Q: The target is bacterial uracil phosphoribosyltransferase: MKKLIVTRHPALVEYLRQLDLVDSSAEVVTHATPDKVAGRHVYGVLPHHLSCLCTAYTEVPLLLPVELRGHELTLAQVEQYAQPVQTYTVQIII

The starting antibody Fv, with its heavy chain (HC) and light chain (LC) each numbered sequentially, is: VH: QVQLQQSGAEVMKPGASVKISCKGTGYISLFDDDEWVKQRPGHGLERIGEILLAVGAANYNEKFRGKATFTADKSSKTAYMQLSSLTSEDSAVYYCAREASSHDYIAYWGQGTSVTVSS VL: DVLMTQTPLSLPVSLGDQASISCRSSQSLLDSSSSLYLEWYLQKPGQSPKLLIYKVSDRASGVPDRFSGSGSGTDFTLKISRVEAEDLGVYYCFQDYGAYKTFGGGTKLEIK

Computed backbone of the complex, before any changes:
Amino acid sequence: MKKLIVTRHPALVEYLRQLDLVDSSAEVVTHATPDKVAGRHVYGVLPHHLSCLCTAYTEVPLLLPVELRGHELTLAQVEQYAQPVQTYTVQIII
Amino acid sequence: QVQLQQSGAEVMKPGASVKISCKGTGYISLFDDDEWVKQRPGHGLERIGEILLAVGAANYNEKFRGKATFTADKSSKTAYMQLSSLTSEDSAVYYCAREASSHDYIAYWGQGTSVTVSS
Amino acid sequence: DVLMTQTPLSLPVSLGDQASISCRSSQSLLDSSSSLYLEWYLQKPGQSPKLLIYKVSDRASGVPDRFSGSGSGTDFTLKISRVEAEDLGVYYCFQDYGAYKTFGGGTKLEIK
């Protein structure tokens, strides 16, 4: 599976490398499209209509304090506020 | 070094099912992702699909949906492929293969497992 | 579905010749923001496939520099500058773009 990192936080990319989940060759984008995510292992935060297209979907939840929301994070801040990594398969149910 | 050992040759009757194993040894750097490839005698390579051993997430070539089923045992680094409702068209060599990096290029191949479906 | 068409199906050569194998995709493999995901494999007689080239032009470890890959868009080429006996076998291109992972039909490199 081709790995794709969807984030606007460069520190999150480095955090994923520290966890040995990706290497330096992994593609990074700040905005995901259906064609980009389909059939891939995506790391990041996606709406359900995109995450359901992934073969696998991995989140690093961040419980950020209000003053950090919308700001560029340092690696130390990602390490401090990151929650356990979770991997999902997401299915549409009608 | 990474090595992939597949289960031995199988001779099967039409309508039966067969399960092929692929055990990895050595270091696999990130996630264990196993590819399955079919090759009929005198034919080219045909991708069946892949499975992520860590969580069992699978992606199938549409041609093989319902024919092939992947399972995995992440602790033993073993992937399995079951082929159902066998016909003579399922007679082939089946390869497992595994990826080397986040680029997901196939660097490691098993020795192949011959499946023969006799009438 | 993405189709991968290889030409020629058979390529007879003399040892020391240059060889050229073509692979054509039914749709562009180039993403405006992404690397191309096109690979070449060699299957020698009685053996499992072996990776030669990834990312269109990058040689895998231990692959001699007489092998070179090139191409963009829909058209890709593998060249062998001087064919040796150990180079004989069937060559496959492999596209790995998005949800689509497809082998070409193969090209048999054989002695005249």

A: Nothing here is measured in a lab: structures and outcomes alike are computed predictions.

Q: What does HC Val55→Glu + HC Ala58→Leu do in CDR-H2?

A: Computed binding goes down. In the starting design, which remains the reference, HC Val55 rests against target Thr87 and HC Ala58 grazes target Thr55. The mutant has no reliable pose, so whether the new charge or the added bulk is responsible stays open.

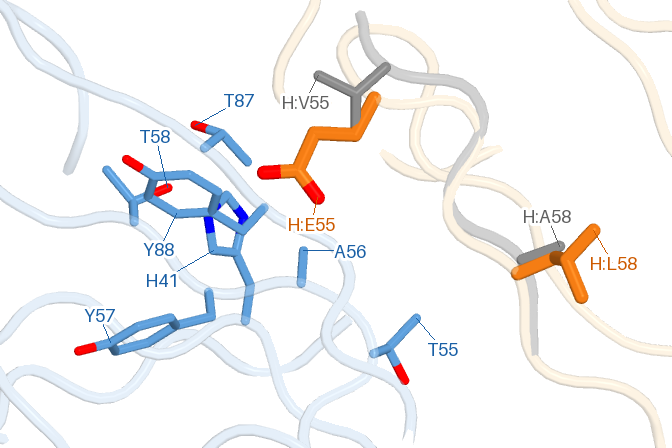
HC Val55→Glu + HC Ala58→Leu laid onto the reference pose near target Thr55 and Thr87, with old side chains gray, new ones orange and target residues blue. Only one of the repeated predictions is pictured each time, with dashes for its possible hydrogen bonds; the text follows the consensus of the predictions, so the two can differ.

Q: And HC Ala54→Leu, in the same loop?

A: This mutant is predicted to bind more tightly and becomes the reference. The alanine makes no consistent contact, whereas leucine reaches Thr87 on a target strand, so the extra reach probably helps. The pose also shifts: HC Val55 meets target Thr89, and HC Asn59 and HC Ser101 hydrogen-bond to the target's Gly39 backbone and Asp20, respectively. HC Glu99 lets go of target Met1, and HC Asp104 of target Lys2.

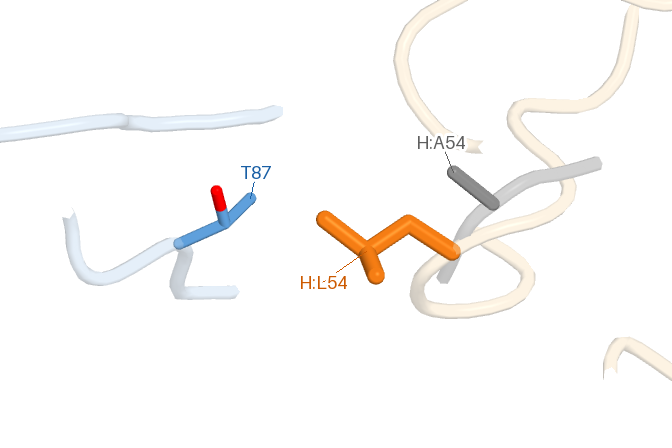
HC Ala54→Leu beside target Thr87.

Q: How does LC Ser32→Tyr + LC Tyr97→Trp fare?

A: Computed binding drops, and the reference stands. LC Ser32 in CDR-L1 hydrogen-bonds to target Glu27 and Lys36, while tyrosine only leans on Lys36. In CDR-L3, tryptophan loses the old tyrosine's faint contact with target Lys2. Giving up the serine's bonds is a plausible cost, though neither edit is seen alone.

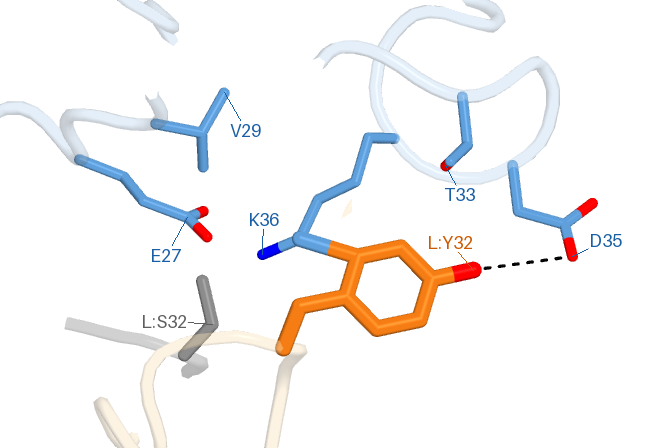
LC Ser32→Tyr near target Glu27 and Lys36.

Q: What about HC Asp33→Met + LC Lys55→Met?

A: It is predicted to bind far more weakly, and the complex cannot be modelled with confidence. In the reference, HC Asp33 in CDR-H1 hydrogen-bonds to the backbone of target Met1, and LC Lys55 in CDR-L2 forms a salt bridge with target Asp23. Uncharged methionine is a poor substitute in either interaction.

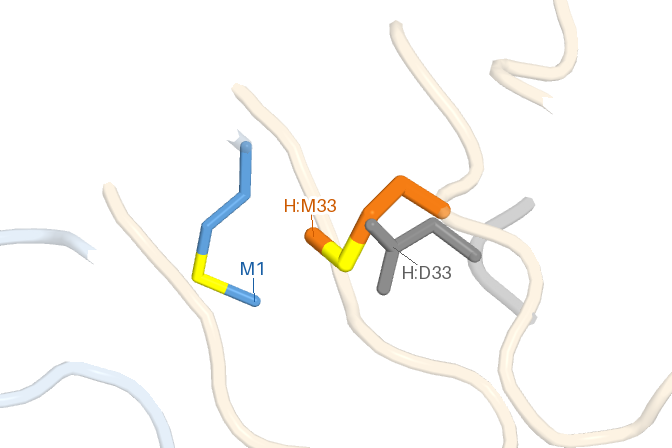
HC Asp33→Met beside target Met1.

Q: What happens with HC Leu52→Val + LC Ser32→Gly?

A: Computed binding falls steeply, leaving no dependable pose. HC Leu52 in CDR-H2 lightly touches target Met1, His41, Ala56 and Thr87. Shortening it may leave a gap, while glycine lacks the hydroxyl that LC Ser32 offers target Glu27 and Lys36. Either edit could be responsible.

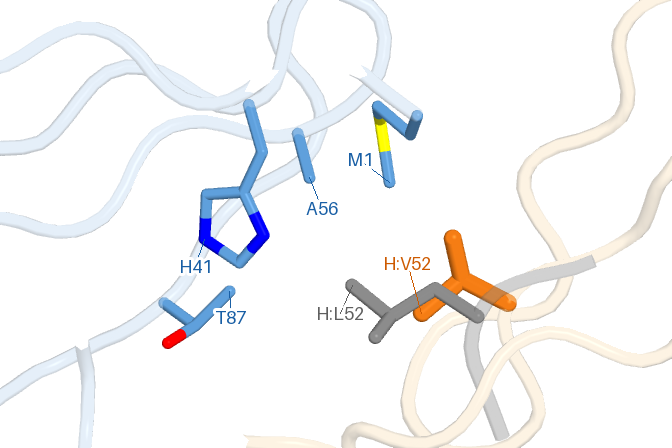
HC Leu52→Val among target Met1, His41, Ala56 and Thr87.

Q: And HC Leu52→Phe on its own?

A: The mutant is predicted to bind much more weakly, again without a trustworthy pose. This single edit shows that the position matters despite its light contacts. Since the smaller valine also appears in a much weaker mutant, leucine's particular shape may suit the space between target Met1 and the nearby strands.

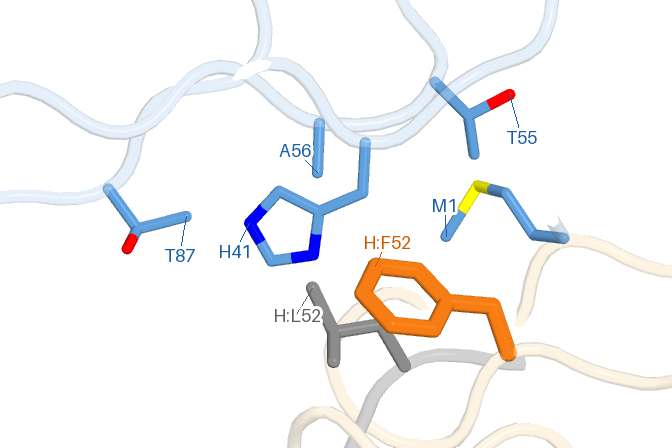
HC Leu52→Phe among target Met1, His41, Thr55, Ala56 and Thr87.

Q: What does LC Lys55→Pro do?

A: Computed binding is essentially unchanged, so the reference stays. Proline gives up the salt bridge to target Asp23 and the contact with target Ser25. Other contacts may compensate: HC Glu99 regains the backbone of target Met1, and HC Asp104 pairs with target Lys3. The lysine looks dispensable, which casts suspicion on HC Asp33→Met in the earlier double methionine mutant.

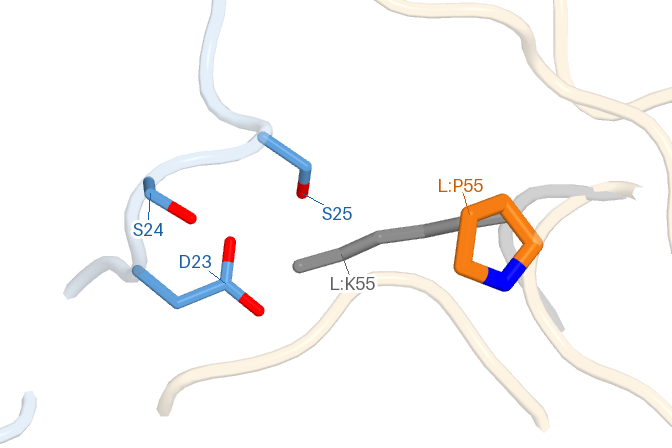
LC Lys55→Pro beside target Asp23, Ser24 and Ser25.

Q: How about HC Ser102→Gly + HC Asp104→Gln in CDR-H3?

A: Computed binding goes up, and both edits enter the reference. Glycine sheds the serine's contacts with target Asp20, Leu21 and Val22 but keeps the backbone-to-backbone hydrogen bond with target Asp23. Where the aspartate only rests against target Lys3, glutamine also hydrogen-bonds to that residue's backbone and to target Ser25. A longer amide that both donates and accepts hydrogen bonds plausibly suits this spot, though the credit cannot be divided.

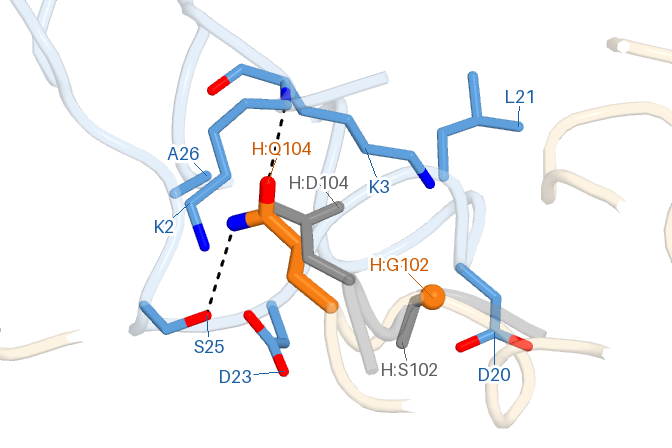
HC Ser102→Gly + HC Asp104→Gln near target Lys3, Asp20, Asp23 and Ser25.

Q: What follows from LC Gly98→Lys in CDR-L3?

A: Predicted binding holds level, and the edit is not kept. The glycine only brushes target Lys2, and the new lysine finds no lasting partner, so this position seems to contribute little directly.

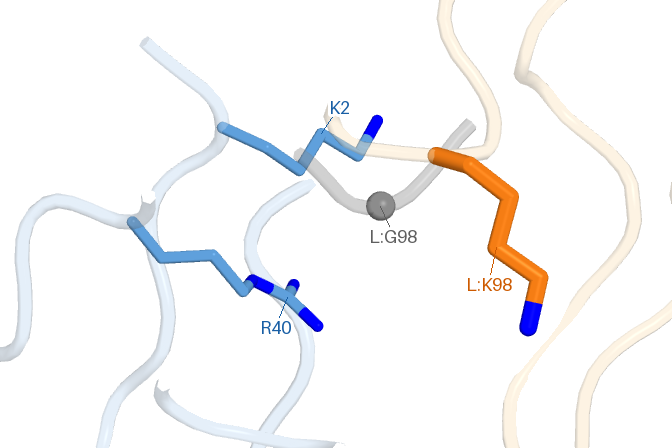
LC Gly98→Lys near target Lys2 and Arg40.

Q: And HC Ser101→Glu + LC Ser33→Asp + LC Ser35→Gly?

A: Computed binding goes down sharply. In CDR-L1, LC Ser33 loses its hydrogen bond to the backbone of target Val28, and the aspartate gains a salt bridge with target Lys36 but sits close to the similarly charged target Glu27. Glycine drops a faint contact with target Ser25, while the CDR-H3 glutamate, like the serine before it, just reaches target Asp20. Neighboring LC residues lose their hold on target Glu27 and Ser25. Repulsion from this acidic stretch is a reasonable inference.

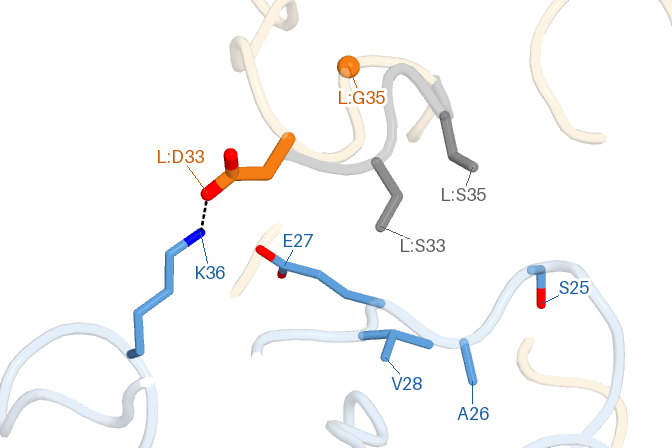
LC Ser33→Asp + LC Ser35→Gly near target Ser25, Glu27, Val28 and Lys36.

Q: What is the effect of HC Ala57→Ser + LC Ser32→Asn + LC Lys101→Tyr?

A: This mutant is predicted to bind more weakly. The CDR-H2 serine keeps alanine's contact with target Thr55 and adds a hydrogen bond to its backbone. The CDR-L3 tyrosine lies against target Met1, which the lysine only skims, and bonds to the backbone of target Lys2. However, asparagine forfeits LC Ser32's hydrogen bonds to target Glu27, and HC Leu52 slips off target His41. The losses apparently outweigh the gains.

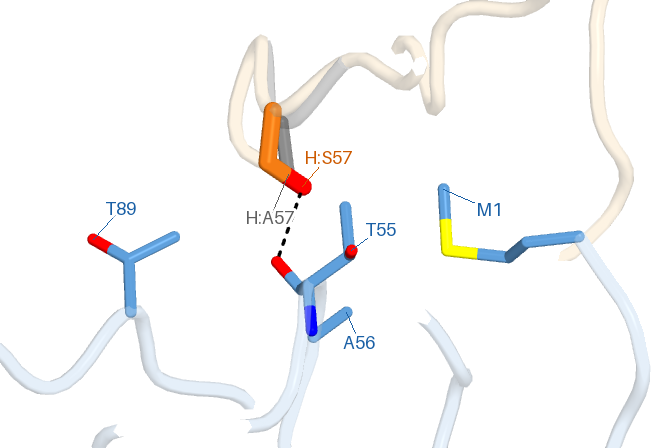
HC Ala57→Ser near target Met1, Thr55 and Ala56.

Q: How does HC Phe31→Ile + LC Asp31→Lys compare?

A: Computed binding declines. HC Phe31 in CDR-H1 spans target Leu21 and Val85 and makes a backbone hydrogen bond to target Lys3; the smaller isoleucine keeps only Leu21. In CDR-L1, lysine removes a like-charge pairing with target Glu27 but makes no stable contact itself. HC Asp32 also loses its salt bridge to target Lys3. Reduced hydrophobic coverage may be part of the cost.

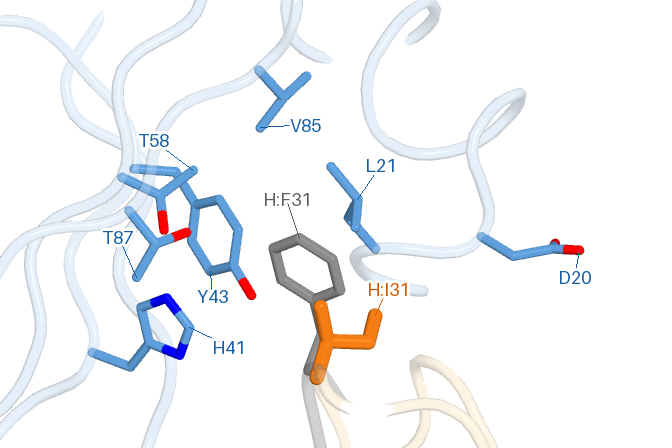
HC Phe31→Ile near target Leu21, His41 and Val85.

Q: What about HC Asp33→Glu + HC Leu54→Met + HC Gly102→Asp?

A: Predicted binding is far weaker, and no convincing pose emerges. The edited positions normally hold the target's Met1, Thr87 and Asp23, respectively. Glutamate may be too long to reproduce HC Asp33's hydrogen bond, and the new aspartate would bring a negative charge near target Asp20 and Asp23. Methionine's part is unknown.

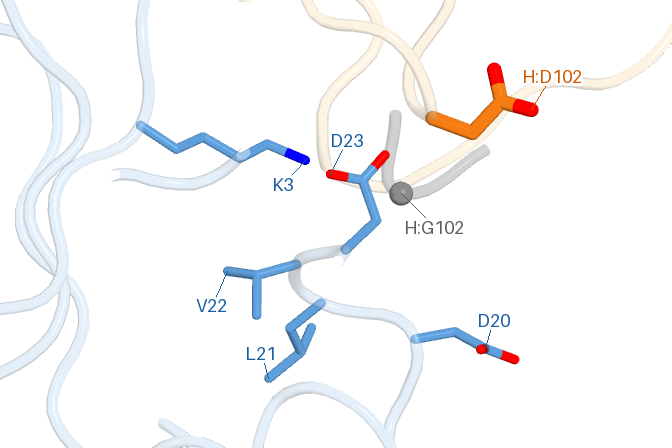
HC Gly102→Asp near target Lys3 and the loop from Asp20 to Asp23.

Q: And HC Leu54→Glu + HC Ser101→Gly + LC Asp96→Asn?

A: Computed binding stays about the same, as does the reference. Glutamate still lies against target Thr87, suggesting that reach matters more there than a purely hydrophobic side chain. Glycine remains at the fringe of target Asp20. In CDR-L3, asparagine loses LC Asp96's backbone hydrogen bond to target Lys2. New CDR-H3 bonds to target Lys3 and Ser25 may offset this and the loss of HC Asp32's salt bridge.

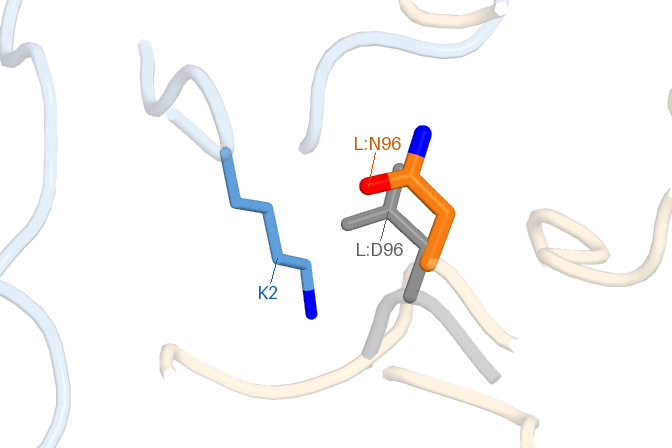
LC Asp96→Asn beside target Lys2.

Q: What does HC Val55→Leu + LC Gly98→Leu + LC Lys101→Ile do?

A: The mutant is predicted to bind more weakly. HC Val55 sits on target Thr87 and Thr89, whereas leucine keeps Thr87 and trades Thr89 for target Tyr88. The two CDR-L3 edits remove faint contacts with target Lys2 and Met1. These small differences do not clearly explain the decline.

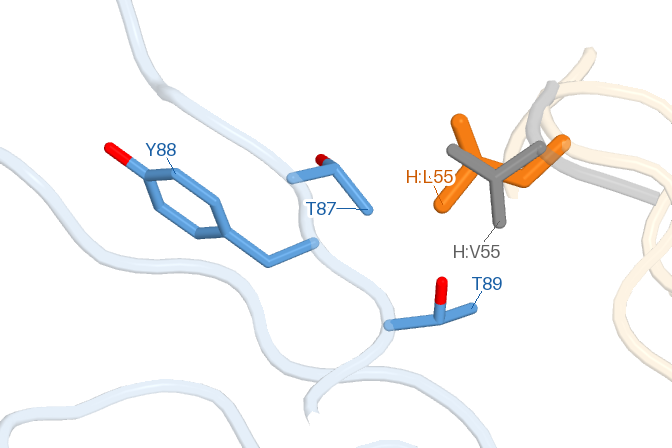
HC Val55→Leu beside target Thr87, Tyr88 and Thr89.

Q: How does HC Ser101→Arg + LC Ser33→Thr + LC Asp96→Ala fare?

A: Computed binding rises, making this the reference. Arginine stays in only marginal contact with target Asp20. Threonine exchanges the serine's hydrogen bond to the target Val28 backbone for packing against target Glu27, and alanine gives up the backbone bond to target Lys2. The contacts leave the gain largely unexplained, although a more positive binder may suit the acidic residues nearby.

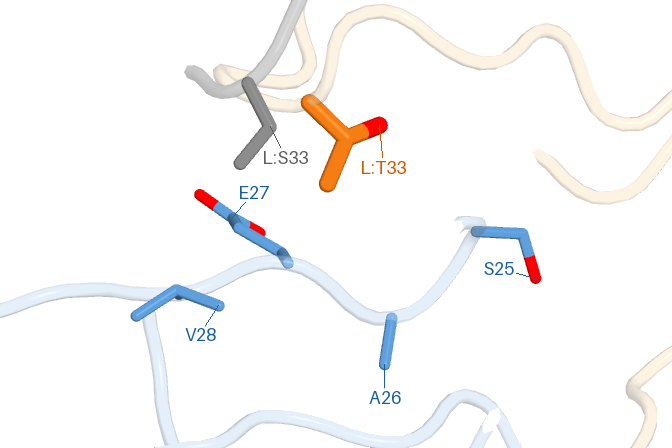
LC Ser33→Thr near target Ser25, Glu27 and Val28.

Q: Which design is best overall?

A: That last mutant, which has a confidently modelled interface and is predicted to bind far more tightly than the start. It carries HC Ala54→Leu + HC Ser101→Arg + HC Ser102→Gly + HC Asp104→Gln + LC Ser33→Thr + LC Asp96→Ala.

Its sequence is: VH: QVQLQQSGAEVMKPGASVKISCKGTGYISLFDDDEWVKQRPGHGLERIGEILLLVGAANYNEKFRGKATFTADKSSKTAYMQLSSLTSEDSAVYYCAREARGHQYIAYWGQGTSVTVSS VL: DVLMTQTPLSLPVSLGDQASISCRSSQSLLDSTSSLYLEWYLQKPGQSPKLLIYKVSDRASGVPDRFSGSGSGTDFTLKISRVEAEDLGVYYCFQAYGAYKTFGGGTKLEIK

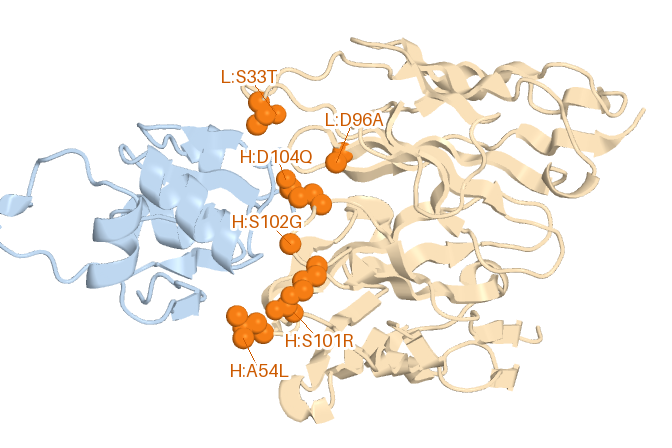
The whole final complex, with the target pale blue, the binder pale orange and side chains that differ from the start as orange spheres.

Q: What does this target want from a binder?

A: The predictions favor acidic side chains around the target's N-terminus: HC Asp33 and HC Glu50 on the Met1 backbone, LC Asp31 at Lys2 and HC Asp32 at Lys3. They favor aromatic HC Phe31 across target Leu21 and Val85, leucine at HC 52, a side chain at HC 54 long enough to reach target Thr87, and compact HC Val55 beside it.

Along the target's stretch from Asp20 to Glu27, the preference is for mostly neutral hydrogen-bonding and packing groups: the HC Gly102 backbone and HC His103 at Asp23, HC Gln104 and LC Tyr37 at Ser25, and LC Ser32 and LC Thr33 near Glu27.

The clearest edit to avoid is HC Leu52→Phe. Replacing HC Asp33, HC Val55 or LC Ser32, or adding negative charge opposite that acidic stretch, also goes with weaker predicted binding, though that evidence comes only from combined edits.